Scientist: The target is a Staphylococcus transcriptional regulator of the Lrp/AsnC family, or possibly one domain of it: MPAVRERINKLKDSGIIKNYTIDIDYSALGYDIDIIIEIVIKNNLYKDFKTFIAEQSHVAFCYRISGDSCFLFKARFKTMQDVETFIDILQKYGHTKTHFIFSETV

The starting antibody Fv, numbered sequentially along each chain, is: VH: EVQLVESGGGVVQPGGSLRLSCVASGFDFLIKQMNWVRQAPGKGLEWVAFVQAISSQKYYAESVRGRFTISRDDSKNTVFLQMDSLRPEDTAIYYCAKLPRLKYQIEDVDIEHHWGQGTLVTVSS VL: QSALTQPASVSGSPGQSITISCTGTSSDIGRLRYVSWYRQHPGEAPKAIIFDRGGVSSGISNRFSGSKFGNTASLTISGLQAEDEADYYCAAGVGIDLYLFGGGTKVTVL

Predicted starting complex, target first:
């Protein structure tokens, strides 16, 4: 087994393997609502939005995308009221399109 | 300018209770998660608890779970730490803090770090 | 909970460079994209060491730099000065619910 450990360490040292992670069942933690949001950022608010979204602990990921929208991100919530509050805050930064995730197919 | 001002520290006997307050100003408190961090005399920093923005979800270090309650009042820009069933090992300076929780590195933005001056809690008979 | 491991102390002479390591014992550092560093002089609250924007730290000397590789983060202090004598802590958020501090490193200027 030493040869396998050394091969894995070489991949980590080169940056090919970044992390080992766990897969969390967020519904078991009470996060029953998953949404994907696309947002078109108002002029002069690009940096402010990036700072805002990077510190939101309920945001799973955020990507800069091509097409009509500037960013696409996923967030998790316990209640619909929290979703509404979050979307209202987002209006400061731009126009949003919200997608509720019903289930994960793969 | 950012300010975090803690209050409510003092001397209490084991088994007693205290409530700490932290009033924030100079930043957008509504969208920021807030933390309590403590430092026992001569010891290092120990994270105690945090409360998320928006959802107000609360999280605790194992050492205080079940005894301490963090909460926030967004209308008053205030975060609280209710400390019950206090023990001598809870003796520390308690800091209110905004600590970064970044999932990825971001270019060209300032990362926010804010600390208060601390309030001393002494649990002693 | 997992701990962030720092050396208990590091020393150097004025003008030298020193490095303080911060190592996760599990996936703590490896799952995190950002590790924070704080300096604490005796009797004071911790102050952040901020590296972004080309390595210039607002409110702290540009002699400080940080890096992360694998599950280890490093803080380097170049041109060591007497004022750098303090306790230094690394810190990171882990998952959705935890925040960890390293045990702290006492820096001594000889």
């Amino acid at each position: 087994m030493p040869a396998v450990r050394e091969r894995i360490n070489k991949l980590k040292d080169s940056g090919i393997i970044k992390n080992y992670t766990i897969d969390i069942d967020y519904s078991a933690l009470g996060y029953d609502i998953d949404i994907i949001i696309e947002i078109v950022i108002k002029n002069n608010l690009y940096k402010d939005f990036k700072t805002f979204i990077a510190e939101q602990s309920h945001v799973a990921f955020c990507y800069r995308i091509s097409g009509d929208s500037c960013f696409l991100f996923k967030a998790r919530f316990k209640t619909m009221q929290d979703v509404e509050t979050f979307i209202d805050i987002l209006q400061k930064y731009g126009h949003t399109k919200t997608h509720f995730i019903f289930s994960e197919t793969v | 300018e950012v300010q975090l001002v803690e209050s409510g520290g003092g001397v209490v006997q084991p088994g007693g209770s205290l409530r700490l307050s932290c009033v924030a100003s100079g930043f957008d408190f509504l969208i920021k998660q807030m933390n309590w961090v403590r430092q026992a005399p001569g010891k290092g920093l120990e994270w105690v608890a945090f409360v998320q923005a928006i959802s107000s979800q609360k999280y605790y270090a194992e050492s205080v779970r079940g005894r301490f309650t963090i909460s926030r009042d967004d209308s008053k820009n205030t975060v609280f730490l209710q400390m019950d069933s206090l023990r001598p090992e809870d003796t520390a300076i308690y800091y209110c803090a905004k600590l970064p929780r970044l999932k990825y590195q971001i270019e060209d933005v300032d990362i926010e770090h804010h600390w208060g001056q601390g309030t001393l809690v002494t649990v002693s008979s | 909970q997992s701990a962030l491991t720092q050396p208990a102390s590091v020393s150097g002479s004025p003008g030298q460079s020193i490095t303080i390591s911060c190592t996760g014992t599990s996936s703590d550092i490896g799952r995190l994209r950002y590790v924070s560093w704080y300096r604490q002089h005796p009797g004071e609250a911790p102050k952040a060491i901020i590296f972004d924007r080309g390595g210039v730290s607002s409110g702290i000397s540009n002699r400080f730099s940080g890096s992360k590789f694998g599950n280890t983060a490093s803080l380097t202090i170049s041109g060591l000065q007497a004022e750098d004598e303090a306790d230094y802590y690394c810190a990171a958020g882990v998952g959705i619910d935890l925040y960890l501090f390293g045990g702290g490193t006492k820096v001594t200027v000889l």

What is the site like?

Colleague: It combines helices carrying Ala54, Glu55, Asp82 and Ile89, loop residues such as Tyr31, Ser57 and Lys78, and strand residues including Phe61. The starting antibody has no reliable pose. Nothing here is measured in a lab: structures and outcomes alike are computed.

Scientist: What does the first step, heavy-chain Q57E, do?

Colleague: Predicted affinity increases. With the starting pose uncertain, there are no old contacts to compare, but Glu57 in CDR-H2 hydrogen-bonds to target Tyr31 and forms a salt bridge with Lys78. A negative charge beside that lysine plausibly helps settle the antibody. This becomes the incumbent, the design that further mutations build on.

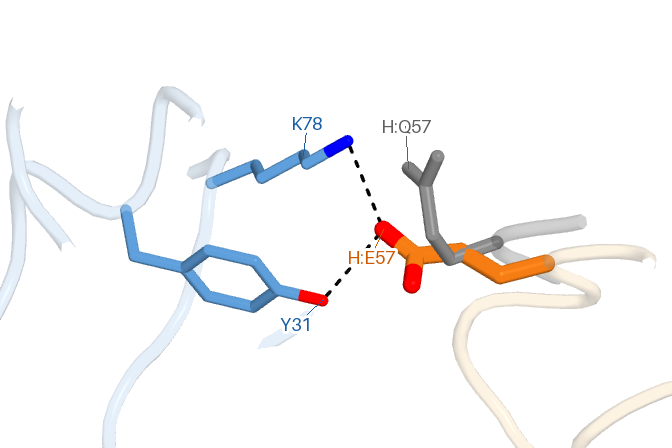
Heavy-chain Q57E with target Tyr31 and Lys78, showing the old side chain in gray, the new one in orange and target residues in blue. Throughout, dashed lines are the polar contacts of just the one model drawn; the text counts only contacts that most of the models share.

Scientist: And light-chain I96V, in CDR-L3?

Colleague: The predicted effect is neutral, so the incumbent stays. Isoleucine only grazes target Leu29, and valine only grazes Ser57. Removing a methyl group from so marginal a contact probably costs little.

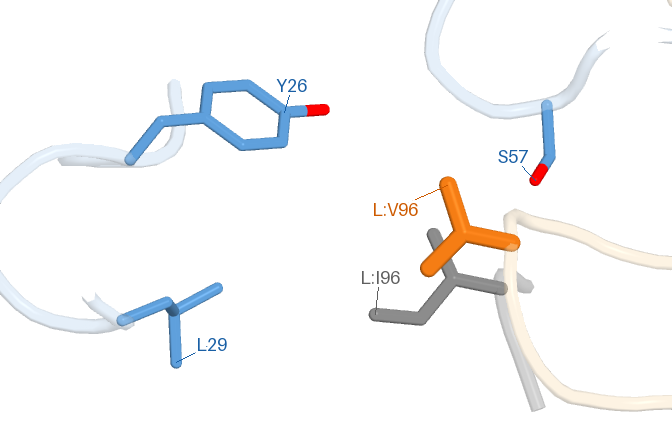
Light-chain I96V with target Tyr26, Leu29 and Ser57.

Scientist: What about heavy-chain L102W, in CDR-H3?

Colleague: The modelled interaction is about as strong as before, and leucine stays. Both side chains rest against target Ala54, so the larger ring finds no new partner.

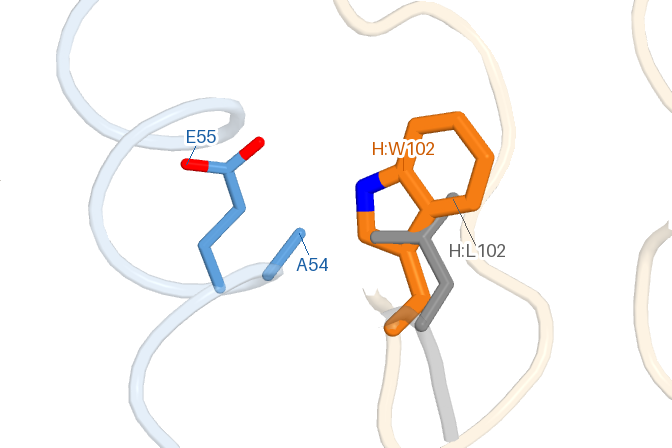
Heavy-chain L102W with target Ala54 and Glu55.

Scientist: How do heavy-chain I54V and D110V fare together?

Colleague: Predicted affinity holds level, and neither is kept. In CDR-H2, Val54 retains isoleucine's contacts with target Thr85, Phe86 and Ile89 and adds Phe52 and His58. In CDR-H3, however, Val110 gives up aspartate's salt bridge to target Lys47, and heavy-chain Lys98 loses its bridge to Glu55. Gains and losses may cancel.

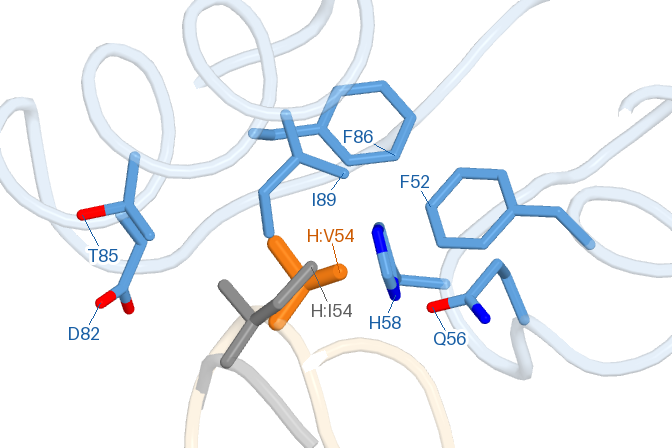
Heavy-chain I54V with target Phe52, His58, Thr85, Phe86 and Ile89.

Scientist: And light-chain L32I, in CDR-L1?

Colleague: There is no real predicted change, so the incumbent stands. Neither isomer makes lasting contact with the target.

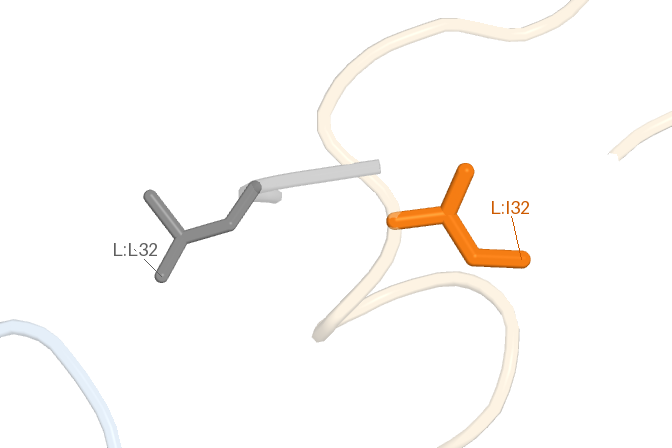
Light-chain L32I, with the old binder overlaid on the new pose and no target residue near enough to draw.

Scientist: What comes of heavy-chain E107Y with light-chain S27Y?

Colleague: Predicted binding stays much the same, and both are dropped. Glu107 in CDR-H3 merely brushes target Lys50, while Ser27 in CDR-L1 has no consistent partner. Neither tyrosine engages the target, so the added aromatic surface seems to go unused.

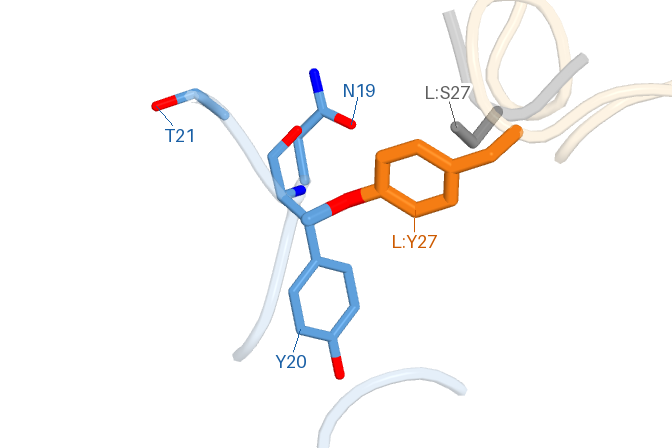
Light-chain S27Y with target Asn19, Tyr20 and Thr21.

Scientist: What does light-chain G30Y do?

Colleague: It brings neither a predicted gain nor a loss, and glycine remains. This CDR-L1 position goes from faint contact with target Asn19 to nothing persistent. Elsewhere, heavy-chain Lys103 gains a backbone hydrogen bond to Ala54 while Asp110 loses its bridge to Lys47, perhaps an even trade.

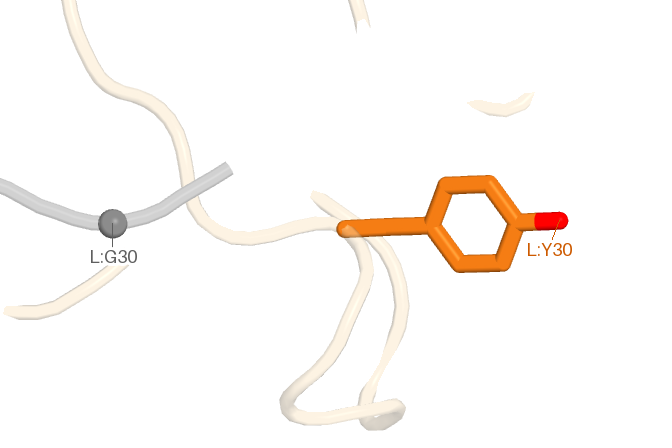
Light-chain G30Y, with the old binder overlaid on the new pose and no target residue near enough to draw.

Scientist: And heavy-chain A53V with D110T?

Colleague: The modelled interaction gets stronger, and this is the new incumbent. Ala53 in CDR-H2 has no firm contact, whereas valine reaches target Phe52 and Ile89, hydrophobic partners that suit its branched side chain. Thr110 gives up the salt bridge to Lys47. Contacts also shift nearby: heavy-chain Gln52 gains a hydrogen bond to the Glu55 backbone, while Leu30 and Ile31 leave target Ile89. The valine is a tempting explanation, but neither mutation appears alone.

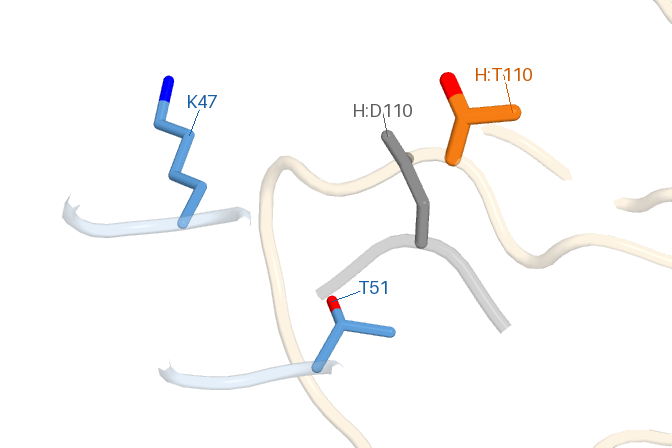
Heavy-chain D110T with target Lys47 and Thr51.

Scientist: Where does heavy-chain Q52E with V109P lead?

Colleague: To a predicted loss, so the incumbent stays. Gln52 in CDR-H2 hydrogen-bonds to target Ser57 and the backbone of Glu55. Glutamate still bonds to Ser57 but loses Glu55, probably because it lacks the amide that can donate to a backbone carbonyl. Pro109 in CDR-H3 also forfeits valine's contact with Lys47, so either mutation could be responsible.

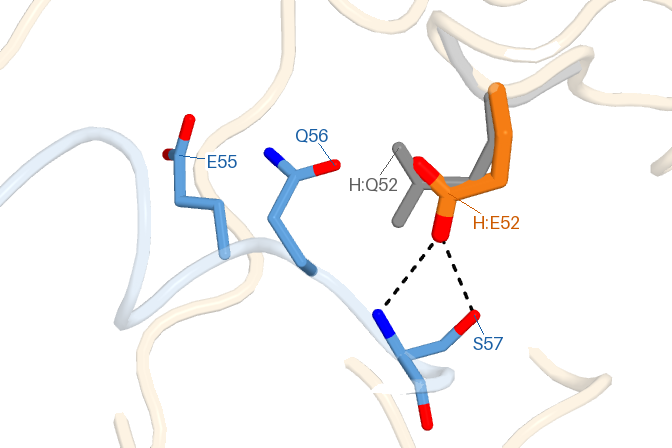
Heavy-chain Q52E with target Glu55, Gln56 and Ser57.

Scientist: How about light-chain R31K, in CDR-L1?

Colleague: Predicted affinity hardly moves, and arginine stays. The charge is preserved, and a glancing contact with target Asn19 gives way to one with Lys18. Some heavy-chain hydrogen bonds rearrange, with no apparent net benefit.

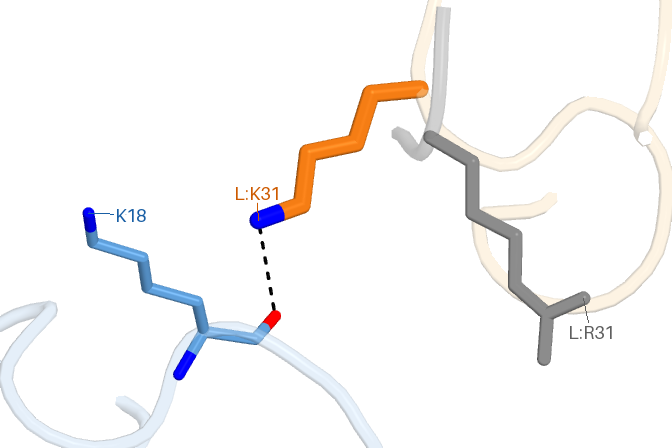
Light-chain R31K with target Lys18, the old binder overlaid on the new pose.

Scientist: And heavy-chain Q52T with light-chain G30T?

Colleague: The pair is predicted to impair binding and is not kept. Thr52 loses glutamine's hydrogen bonds to target Glu55 and Ser57, perhaps because it is too short. The pose shifts, and heavy-chain Val53 leaves target Phe52 and Ile89. Light-chain position 30 has no stable contact either way, which points toward Q52T without isolating it.

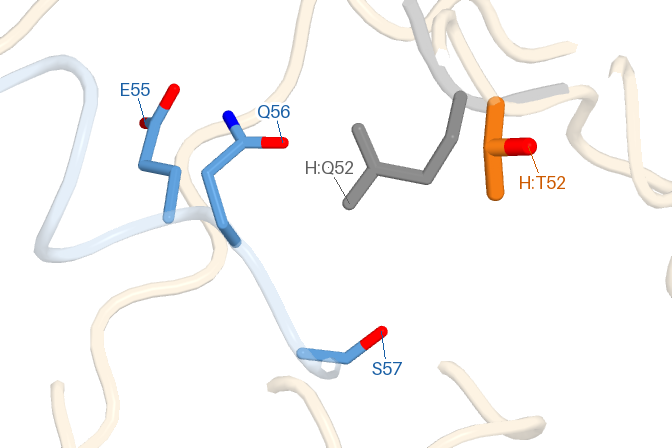
Heavy-chain Q52T with target Glu55, Gln56 and Ser57.

Scientist: What happens with heavy-chain I54V and Y104F?

Colleague: The predicted effect is positive, and both enter the incumbent. Tyr104 in CDR-H3 only skims target Ala54, but phenylalanine nestles against Ala54, Val59, Ala60 and Phe61. Shedding the hydroxyl may let the ring settle into this nonpolar patch. Val54 keeps isoleucine's contacts with His58, Asp82 and Phe86 but loses Phe77. I54V also appears in the earlier neutral pair, which hints at Y104F, though the backgrounds differ and the credit cannot be assigned.

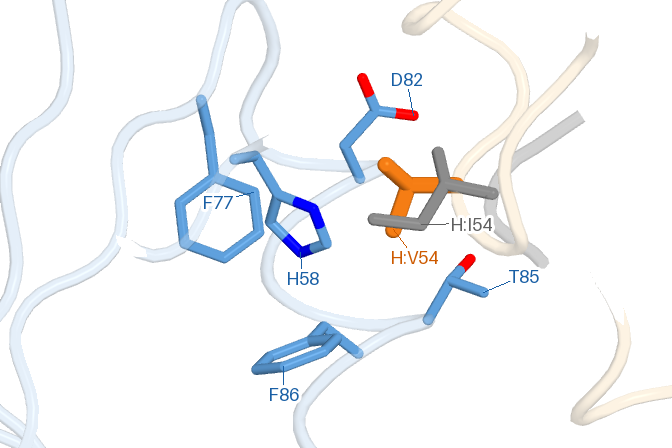
Heavy-chain I54V with target His58, Phe77, Asp82, Thr85 and Phe86.

Scientist: And heavy-chain Q52H with P100H?

Colleague: Predicted affinity decreases, leaving the incumbent in place. Gln52 bonds to target Glu55 and Ser57 and lies against Gln56, while the stiffer histidine keeps only a faint touch on Ser57. In CDR-H3, His100 turns proline's marginal contact with Glu55 into a hydrogen bond, but that apparently does not compensate. Again the two effects cannot be separated.

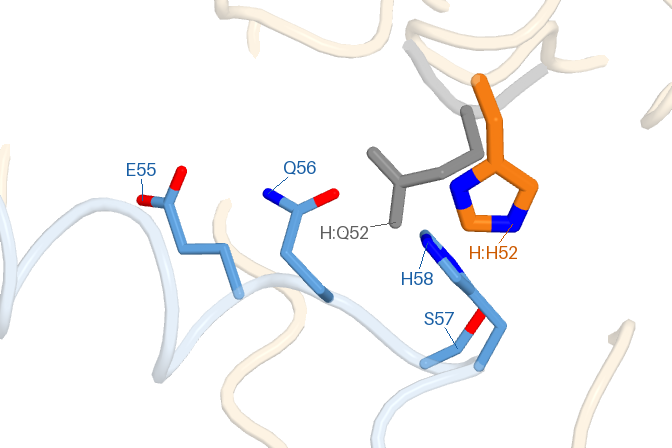
Heavy-chain Q52H with target Glu55, Gln56, Ser57 and His58.

Scientist: What does heavy-chain S56R do?

Colleague: The modelled interaction gets much weaker, so serine stays. Ser56 in CDR-H2 sits against target Lys78 and hydrogen-bonds to Asp82. Arginine holds neither contact, and may be too bulky here or repelled by the lysine. The disruption spreads along the loop: heavy-chain Gln52 loses Glu55 and Gln56, and Val53 loses target Phe52, although Glu57 regains a salt bridge to Lys78.

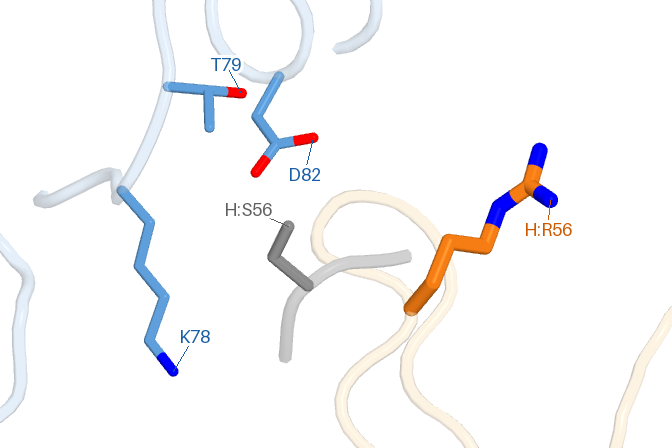
Heavy-chain S56R with target Lys78, Thr79 and Asp82.

Scientist: And heavy-chain Y59E with P100M?

Colleague: The predicted effect is negligible, and neither is adopted. Glu59 in CDR-H2 loses tyrosine's hydrogen bond to target Tyr31, while Met100, like proline, scarcely reaches Glu55. New contacts elsewhere, such as heavy-chain Ile106 against Thr51, may offset the loss.

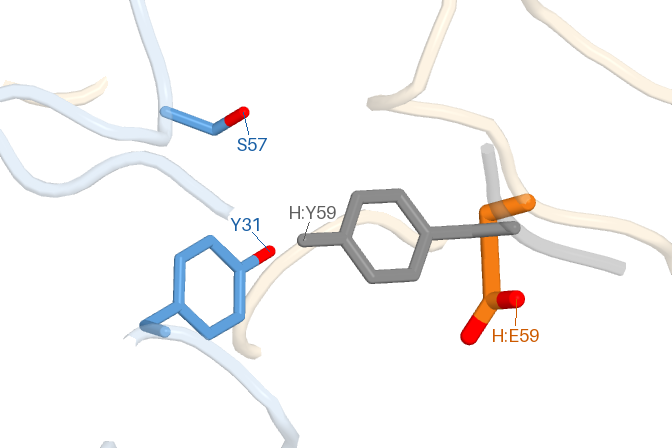
Heavy-chain Y59E with target Tyr31 and Ser57.

Scientist: Which design comes out best overall?

Colleague: The one carrying heavy-chain A53V, I54V, Q57E, Y104F and D110T, with the light chain unchanged. Its predicted binding is far better than the start's, although the modelled interface is only moderately confident. Its sequence is: VH: EVQLVESGGGVVQPGGSLRLSCVASGFDFLIKQMNWVRQAPGKGLEWVAFVQVVSSEKYYAESVRGRFTISRDDSKNTVFLQMDSLRPEDTAIYYCAKLPRLKFQIEDVTIEHHWGQGTLVTVSS VL: QSALTQPASVSGSPGQSITISCTGTSSDIGRLRYVSWYRQHPGEAPKAIIFDRGGVSSGISNRFSGSKFGNTASLTISGLQAEDEADYYCAAGVGIDLYLFGGGTKVTVL

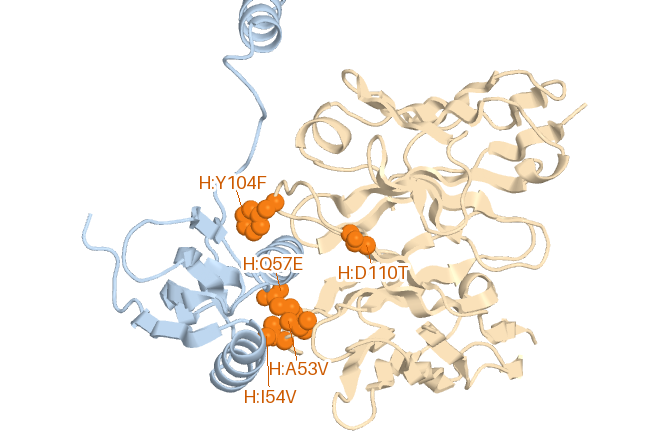
The final complex, with the target pale blue, the binder pale orange and side chains that differ from the start as orange spheres.

Scientist: So what does this target want from a binder?

Colleague: The predictions favor an interface carried by the heavy chain. In CDR-H2, they favor glutamine at 52 to hydrogen-bond with target Glu55 and Ser57, and compact hydrophobic side chains at 53 and 54 against target Phe52, Phe86 and Ile89. Position 56 suits a small polar residue that bonds to Asp82, and 57 suits glutamate, which in the final model engages Tyr31 and His58.

In CDR-H3, they favor a nonpolar ring at 104 against target Ala54, Val59, Ala60 and Phe61, supported by Leu102 and the hydrogen bonds of Lys103. Heavy-chain Asp28 and Lys98 add salt bridges to target Lys92 and Glu55, whereas a bridge from position 110 appears dispensable. The evidence for 52, 53, 54, 104 and 110 comes from paired mutations, so it is less certain.

Above all, the predictions argue against arginine at heavy-chain 56, and then against replacing Gln52, since every pair that does so gives a predicted loss. Extra bulk at heavy-chain 102 and changes at the light-chain positions tried bring no predicted gain.